# Tuning a nanobody against a HicA family toxin

The target is a type II toxin-antitoxin system HicA family toxin from a Candidatus Pacearchaeota archaeon.

Target sequence: MKLKNIKSKEVLKILQKQGFEIRRQAGTHVILRRENRTVVVPIHREIMPIGTLKSIEKQSGVDFRELFS

Starting nanobody, numbered sequentially along the chain: QVQLQESGGGLVQPGGSLRLSCAASGSTSSLYARGWYRQDPGKGRELVALIYSYGLEIYAGSVKGRFTISRDNAKNTVYLEMSSLKPEDTAVYYCNAQRLISSDRVYNFWGQGTQVTVSS

Co-folded model of the target and the binder:
Amino acid sequence: MKLKNIKSKEVLKILQKQGFEIRRQAGTHVILRRENRTVVVPIHREIMPIGTLKSIEKQSGVDFRELFS
Amino acid sequence: QVQLQESGGGLVQPGGSLRLSCAASGSTSSLYARGWYRQDPGKGRELVALIYSYGLEIYAGSVKGRFTISRDNAKNTVYLEMSSLKPEDTAVYYCNAQRLISSDRVYNFWGQGTQVTVSS
């Protein structure tokens, strides 16, 4: 299934609305936490690759397709 | 080579505001990110806020909604507006600039630090 081109800032915004907080930046990655979940978001590029978005969905439990439709 | 100079630190009451400035000089045209980290004695530096060359701004959860990062490209200066300050914001604040050296690594430049103290 194809996802729209999503910007890293929008992924971060959605994660924060879902209760994740930015805890640190490591290289070109931002690390967020919510309770016992940790999500690593690459921010080297403005547009997030689809494979990376799927990994973030698994880490976070957030379905980005539902929120962008 | 990048040199960073912070200013604007000081003593403030809880609930107060401060504005930090960081002027950059040297080879600044290729910087990937700019912003601030802070450090308590005996602990590592922790993220406060960063602004990226493509416009993304990030804030640590502990400061989100209270601090605002901005930049003035003509002055090669980045600002941190701090409001609703709390005693736990007391720290040495370090200006940071980052140069991208690969798809997942950056080189960090640091200022000398400026003390922010929120009275308790």
């Amino acid at each position: 299934m194809k996802l729209k081109n999503i910007k890293s800032k929008e992924v971060l915004k959605i994660l924060q609305k879902q209760g994740f907080e930015i805890r640190r930046q490591a290289g070109t990655h931002v690390i967020l936490r919510r309770e016992n979940r940790t999500v690593v978001v690459p921010i080297h590029r403005e547009i997030m690759p689809i494979g990376t978005l799927k990994s973030i969905e698994k880490q976070s439990g957030v379905d980005f397709r539902e929120l962008f439709s | 080579q990048v040199q960073l100079q912070e200013s604007g630190g000081g003593l403030v009451q809880p609930g107060g505001s401060l504005r930090l400035s960081c002027a950059a000089s040297g080879s600044t045209s290729s910087l990937y990110a700019r912003g601030w980290y802070r450090q308590d004695p005996g602990k590592g530096r922790e993220l406060v806020a960063l602004i990226y060359s493509y416009g993304l701004e990030i804030y640590a959860g502990s400061v989100k909604g209270r601090f605002t990062i901005s930049r003035d490209n003509a002055k090669n200066t980045v600002y941190l507006e701090m409001s609703s300050l709390k005693p736990e914001d007391t720290a040495v604040y370090y200006c940071n600039a980052q140069r991208l050296i690969s798809s997942d690594r950056v080189y960090n430049f640091w200022g000398q630090g400026t003390q922010v103290t929120v009275s308790s």

All structures and binding effects here come from computation, not from measurement.

## 1. What does proline do at position 103?

The first variant changes the binder's serine 103 to proline. This CDR3 serine hydrogen-bonds through its backbone to Thr28, in a target loop.

Prediction: The variant comes out ahead and becomes the parent. The backbone bond remains, so contacts alone do not explain the gain. Proline restricts backbone motion and may hold CDR3 in a suitable shape.

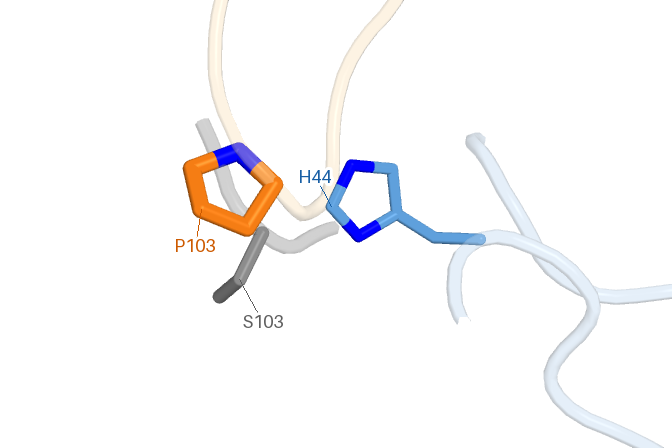
Serine 103 to proline beside His44, with the old side chain gray, the new one orange and the target blue. Only one of the repeated predictions is pictured each time, with dashes for its possible hydrogen bonds; only those that persist from model to model count as bonds in the text.

## 2. How does an aromatic ring fare at position 105?

The change is arginine 105 to phenylalanine, in CDR3. The arginine only grazes the target's Thr28.

Prediction: Binding is predicted to weaken sharply. Phe105 finds no lasting contact, although the binder's Tyr52 now packs against the target's Gln25. A hydrophobic ring may be poorly suited to this fringe of the interface.

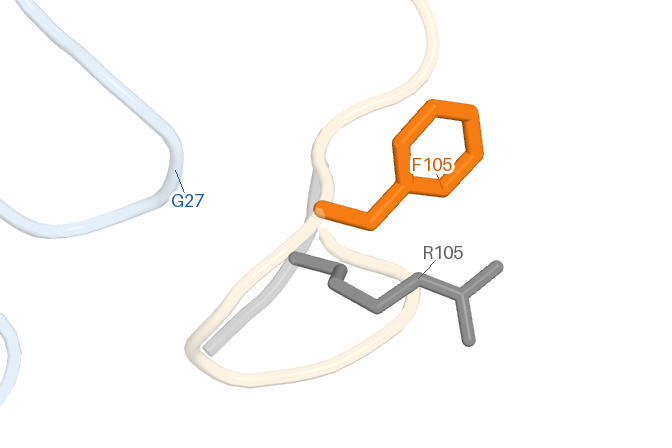
Arginine 105 to phenylalanine, near the target's Gly27.

## 3. What happens with proline at position 59?

In CDR2, the change is tyrosine 59 to proline. The tyrosine makes only slight contact with Ile22, on a target strand.

Prediction: This variant falls far behind. Pro59 still brushes Ile22, while the binder's Tyr32 gains a hydrogen bond to the target's His44 backbone and its Ile58 packs on Val30. The cost may lie within the nanobody, which loses an aromatic ring and a backbone NH.

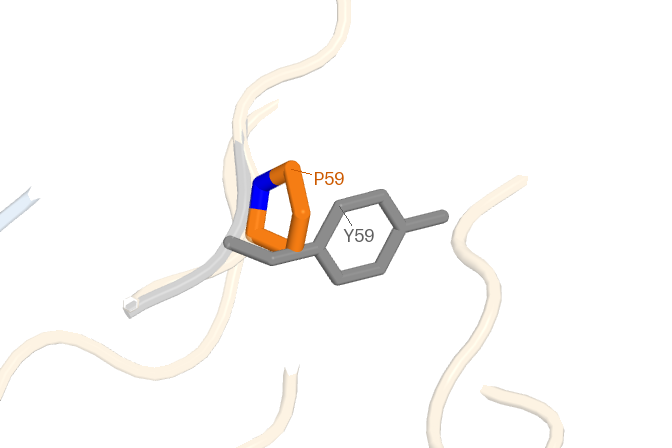
Tyrosine 59 to proline, with no target residue close enough to draw.

## 4. What does the hydroxyl of Tyr32 contribute?

Changing tyrosine 32 to phenylalanine removes a hydroxyl from CDR1. In the parent, this ring rests against the target's Thr28 and His44.

Prediction: The change is computed to be favorable, and the new parent carries both Phe32 and Pro103. Phe32 packs on Ile43 and His44. The binder's Tyr52 also gains packing on Gln25, and its Tyr54 on Arg45 and Glu46. A less polar ring probably settles more easily beside the hydrophobic Ile43.

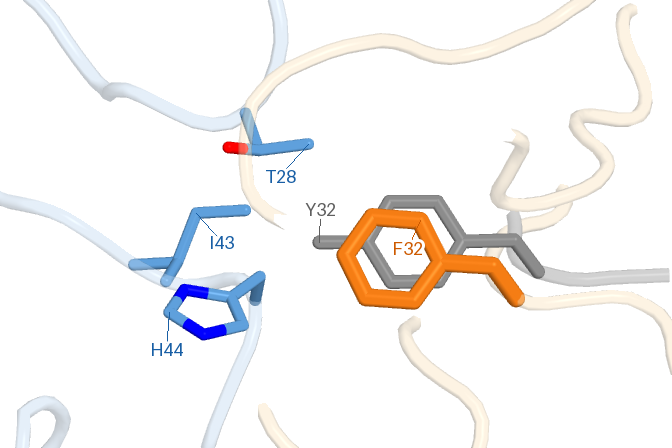
Tyrosine 32 to phenylalanine, with the target's Thr28, Ile43 and His44.

## 5. How does a small polar residue fare at position 105?

Here the change is arginine 105 to serine. The long, charged CDR3 side chain has just a glancing contact with the target's Thr28.

Prediction: The variant is predicted to bind worse. Ser105 only skims the target's Gly27 and Thr28. Since phenylalanine also loses here, arginine's charge or its influence on loop shape may matter in ways the contacts do not show.

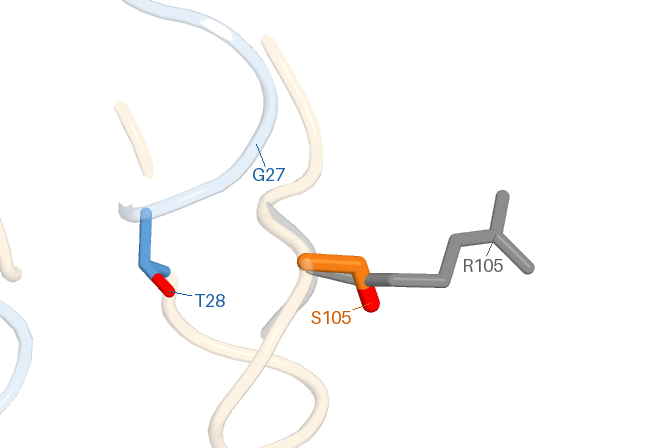
Arginine 105 to serine, beside the target's Gly27 and Thr28.

## 6. What does a negative charge do at position 106?

This variant changes valine 106 to glutamate. The CDR3 valine lightly touches the target's Gln25, Gly27 and Thr28.

Prediction: It comes out far behind, and no reliable binding pose emerges. That leaves no contacts to interpret, but a carboxylate may be costly to shield from water where a compact hydrophobic group sat.

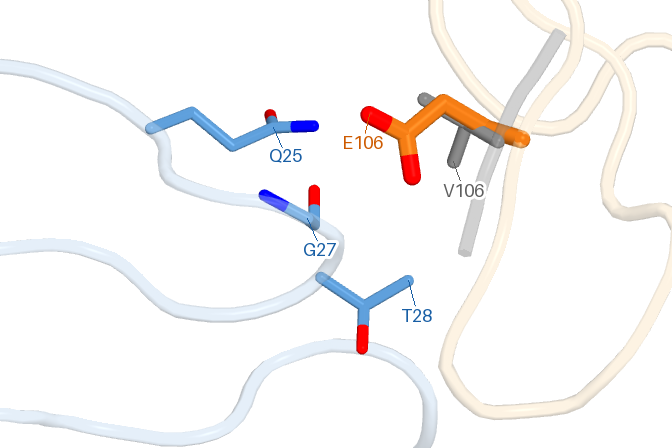
Valine 106 to glutamate, overlaid on the parent's pose with the target's Gln25, Gly27 and Thr28.

## 7. What does the hydroxyl of Tyr54 contribute?

The change is tyrosine 54 to phenylalanine, in CDR2. The tyrosine hydrogen-bonds to the backbone of the target's Ile43 and packs against Arg45 and Glu46 in the same loop.

Prediction: The change is computed to be strongly unfavorable. Phe54 merely brushes Ile43. The binder's Phe32 picks up the target's Thr28, but its Asp104 loses a backbone bond to that residue. Unlike at position 32, the hydroxyl here appears to anchor the ring.

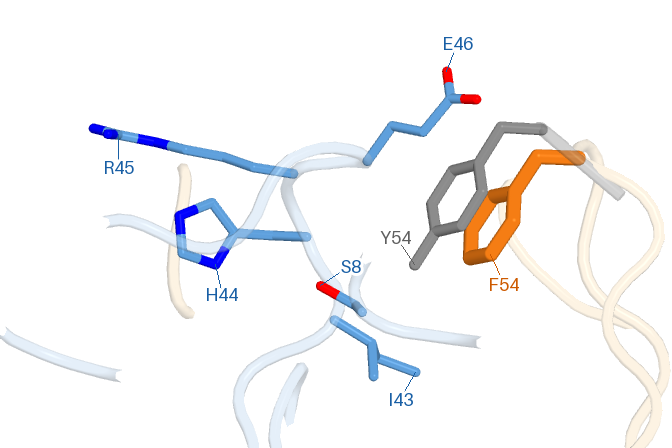
Tyrosine 54 to phenylalanine, with the target's Ser8 and Ile43 through Glu46.

## 8. How does histidine compare with glutamine at position 98?

In CDR3, the change is glutamine 98 to histidine. The glutamine hydrogen-bonds to Gln25, on a target strand.

Prediction: The variant is predicted to bind much worse, and its placement on the target is uncertain. Histidine can form hydrogen bonds, but its rigid ring may not match the reach and angle of glutamine's flexible amide.

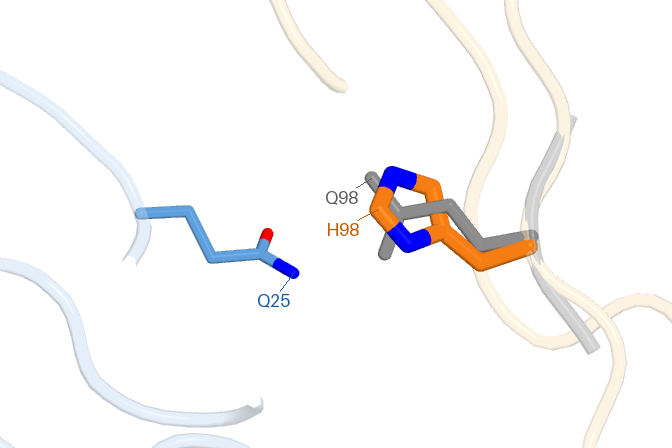
Glutamine 98 to histidine, overlaid on the parent's pose with the target's Gln25.

## 9. Does the charge at position 104 matter?

Changing aspartate 104 to asparagine removes a charge while keeping nearly the same shape. This CDR3 residue shares a backbone-to-backbone hydrogen bond with the target's Thr28.

Prediction: The two designs come out about level, and the parent stays. Asn104 makes the same bond, which suggests that the main chain matters more here than the charge.

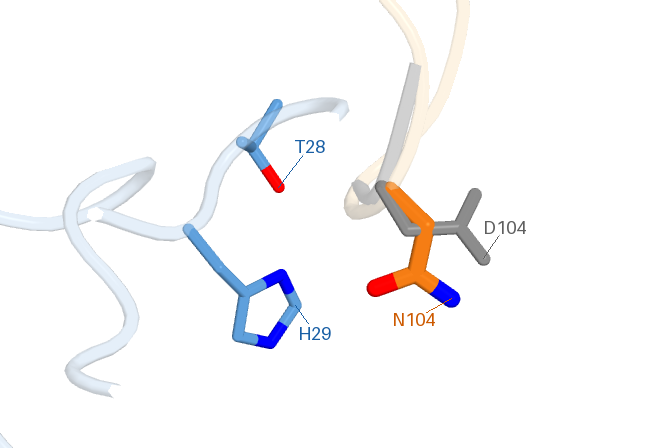
Aspartate 104 to asparagine, beside the target's Thr28 and His29.

## 10. What happens with methionine at position 59?

This variant changes tyrosine 59 to methionine, a flexible hydrophobic residue. The CDR2 tyrosine sits at the margin of the target's Ile22.

Prediction: The change is predicted to weaken binding greatly. Met59 grazes the target's Gln16 and Ile22, and the binder's Asp104 loses its bond to Thr28. Methionine keeps the backbone NH that proline lacks, so the shared problem is probably the missing tyrosine side chain, which may brace CDR2.

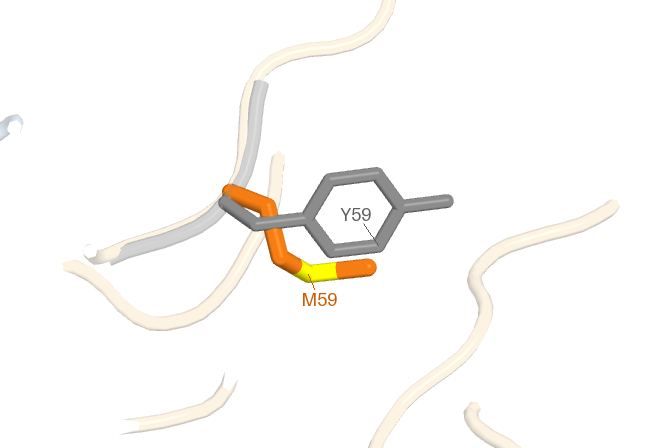
Tyrosine 59 to methionine, with no target residue near enough to show.

## 11. What does a larger side chain do at position 50?

The change is leucine 50 to phenylalanine. The CDR2 leucine packs against the target's Gln25.

Prediction: The variant comes out behind. Phe50 hardly reaches Gln25, which the binder's Leu47 now packs against. A broad, flat ring may fit this space less well than a branched leucine.

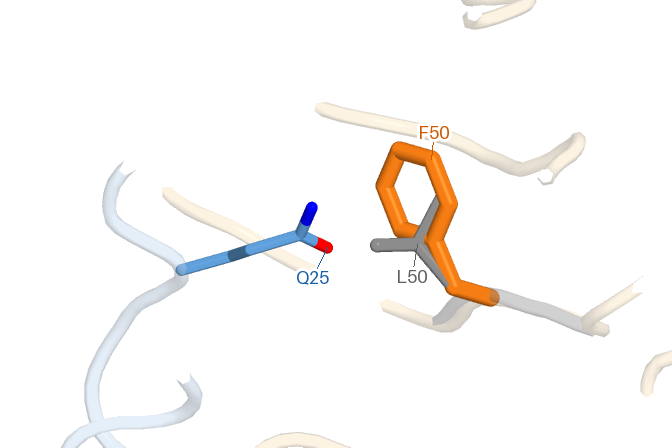
Leucine 50 to phenylalanine, next to the target's Gln25.

## 12. How does leucine compare with a ring at position 32?

In CDR1, the change is phenylalanine 32 to leucine. The ring lies against the target's Ile43 and His44.

Prediction: The variant is predicted to bind far worse. Leu32 keeps only His44. The binder's Tyr54 and Ile58 gain packing on Ile43 and its Tyr37 bonds to Gln25, but Tyr52's packing on Gln25 and Asp104's bond to Thr28 disappear. Hydrophobicity alone seems insufficient, as leucine does not span both target residues.

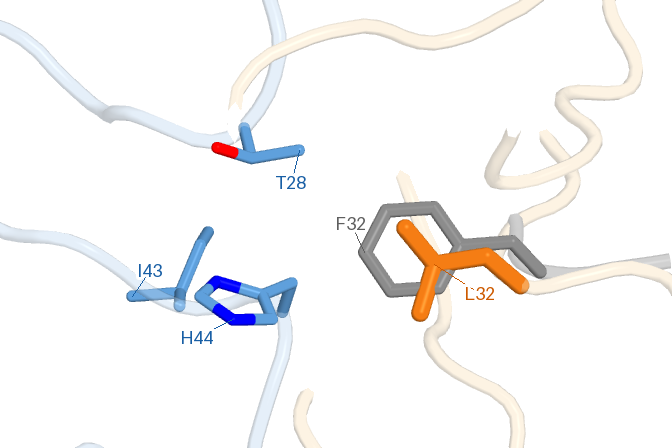
Phenylalanine 32 to leucine, with the target's Thr28, Ile43 and His44.

## 13. What does a short branched residue do at position 54?

The change is tyrosine 54 to valine. The CDR2 tyrosine bonds to the target's Ile43 backbone and leans on Arg45 and Glu46.

Prediction: Valine comes out far behind. It holds no consistent target contact, though the binder's Phe32 gains Thr28. It is probably too short to reach the loop, and its side chain cannot hydrogen-bond.

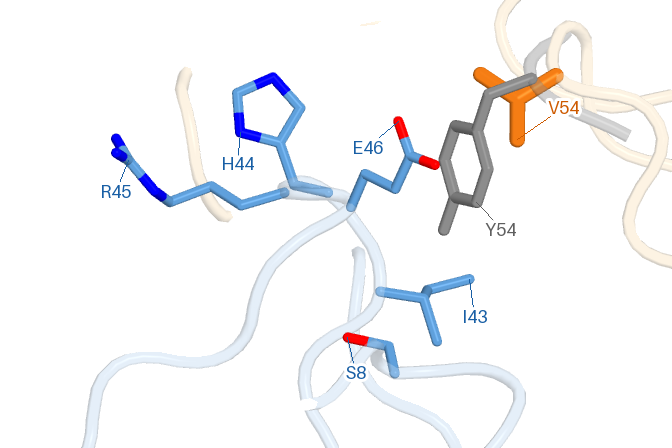
Tyrosine 54 to valine, with the target's Ser8 and Ile43 through Glu46.

## 14. How does an amide fare at position 54?

Changing tyrosine 54 to glutamine offers a different hydrogen-bond donor. The tyrosine combines a bond to the target's Ile43 with packing on Arg45 and Glu46.

Prediction: The change is computed to be unfavorable, though less so than phenylalanine or valine. Gln54 only grazes Ile43, and the binder's Phe32 again gains Thr28. A long, neutral polar group may suit the site somewhat, but it reproduces neither the bond nor the packing.

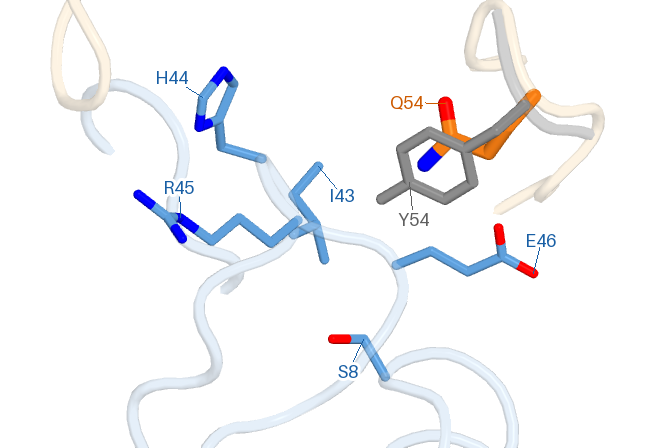
Tyrosine 54 to glutamine, with the target's Ser8 and Ile43 through Glu46.

## 15. What does an acid do at position 54?

This variant changes tyrosine 54 to aspartate. The tyrosine bonds to the target's Ile43 and contacts both the positive Arg45 and the negative Glu46.

Prediction: Binding is predicted to weaken severely, with no dependable pose. Aspartate lacks tyrosine's reach and donor group, and Glu46 may repel it.

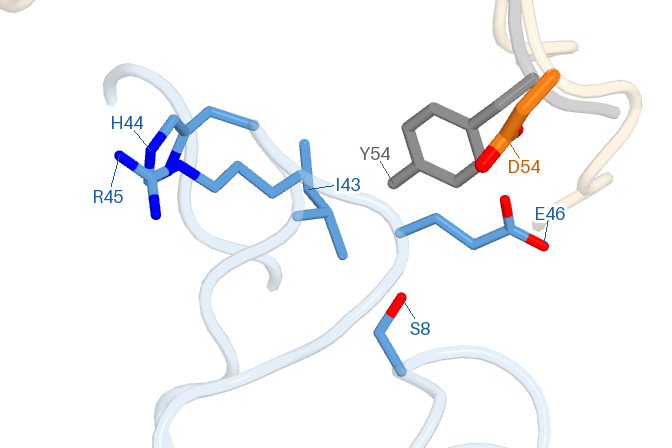
Tyrosine 54 to aspartate, overlaid on the parent's pose with the target's Ser8 and Ile43 through Glu46.

## 16. What does tryptophan do at position 56?

In CDR2, the change is leucine 56 to tryptophan. The leucine nestles against Lys9 and Leu12 on a target helix, as well as Ile43.

Prediction: The variant falls far behind. Trp56 keeps Lys9 and Ile43 but trades Leu12 for Ser8. The binder's Phe32 gains Thr28, while its Lys64 loses Gln16. The bulky ring probably cannot fit against Leu12 and shifts the binder along the helix.

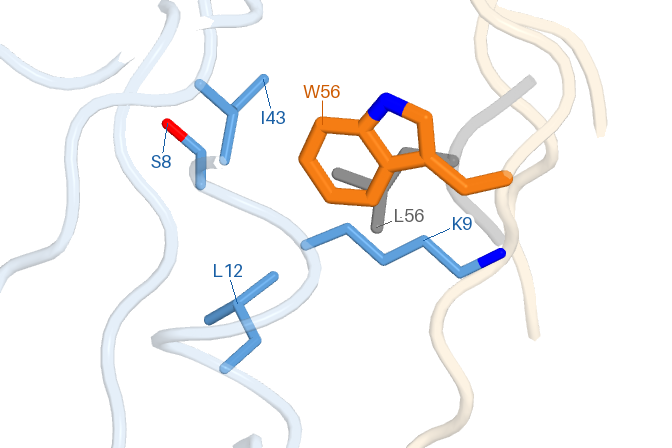
Leucine 56 to tryptophan, with the target's Ser8, Lys9, Leu12 and Ile43.

## The resulting design and what the target wants

The best design carries two changes, serine 103 to proline and tyrosine 32 to phenylalanine. It is predicted to bind far better than the start, with a confidently modelled interface.

Final sequence: QVQLQESGGGLVQPGGSLRLSCAASGSTSSLFARGWYRQDPGKGRELVALIYSYGLEIYAGSVKGRFTISRDNAKNTVYLEMSSLKPEDTAVYYCNAQRLISPDRVYNFWGQGTQVTVSS

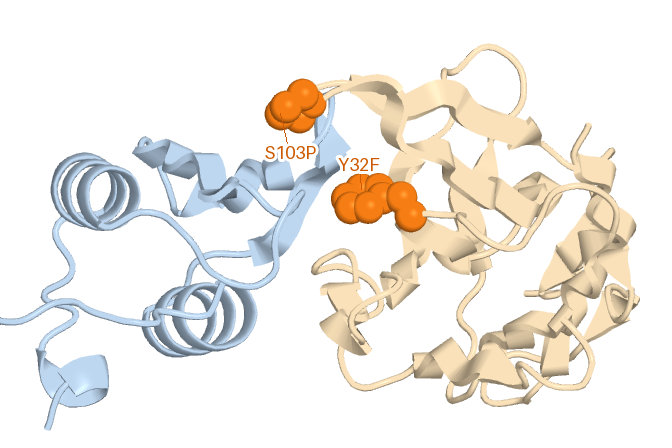
The final complex, with the target pale blue, the binder pale orange and the changed side chains as orange spheres.

At the target's Ile43 to Glu46 loop, the predictions favor two distinct rings from the binder: phenylalanine at 32 for packing, and tyrosine at 54 for packing plus a backbone hydrogen bond. Leucine suits position 56, where the target's Leu12 and Ile43 form a hydrophobic patch.

Around the target's Gln25, they favor the binder's Leu50 for packing and Gln98 for hydrogen bonding, with Tyr52 doing both. At the target's Thr28, they favor backbone bonds from Pro103 and from either aspartate or asparagine at 104. Binder residues Leu47, Ile58, Gly61 and Lys64 complete the modelled interface but are untested.

The predictions argue against large rings at 50 and 56, leucine at 32, histidine at 98, glutamate at 106 and every replacement tried at 54. They also favor keeping the binder's Tyr59, Arg105 and Val106, since even residues that scarcely meet the target can be costly to replace.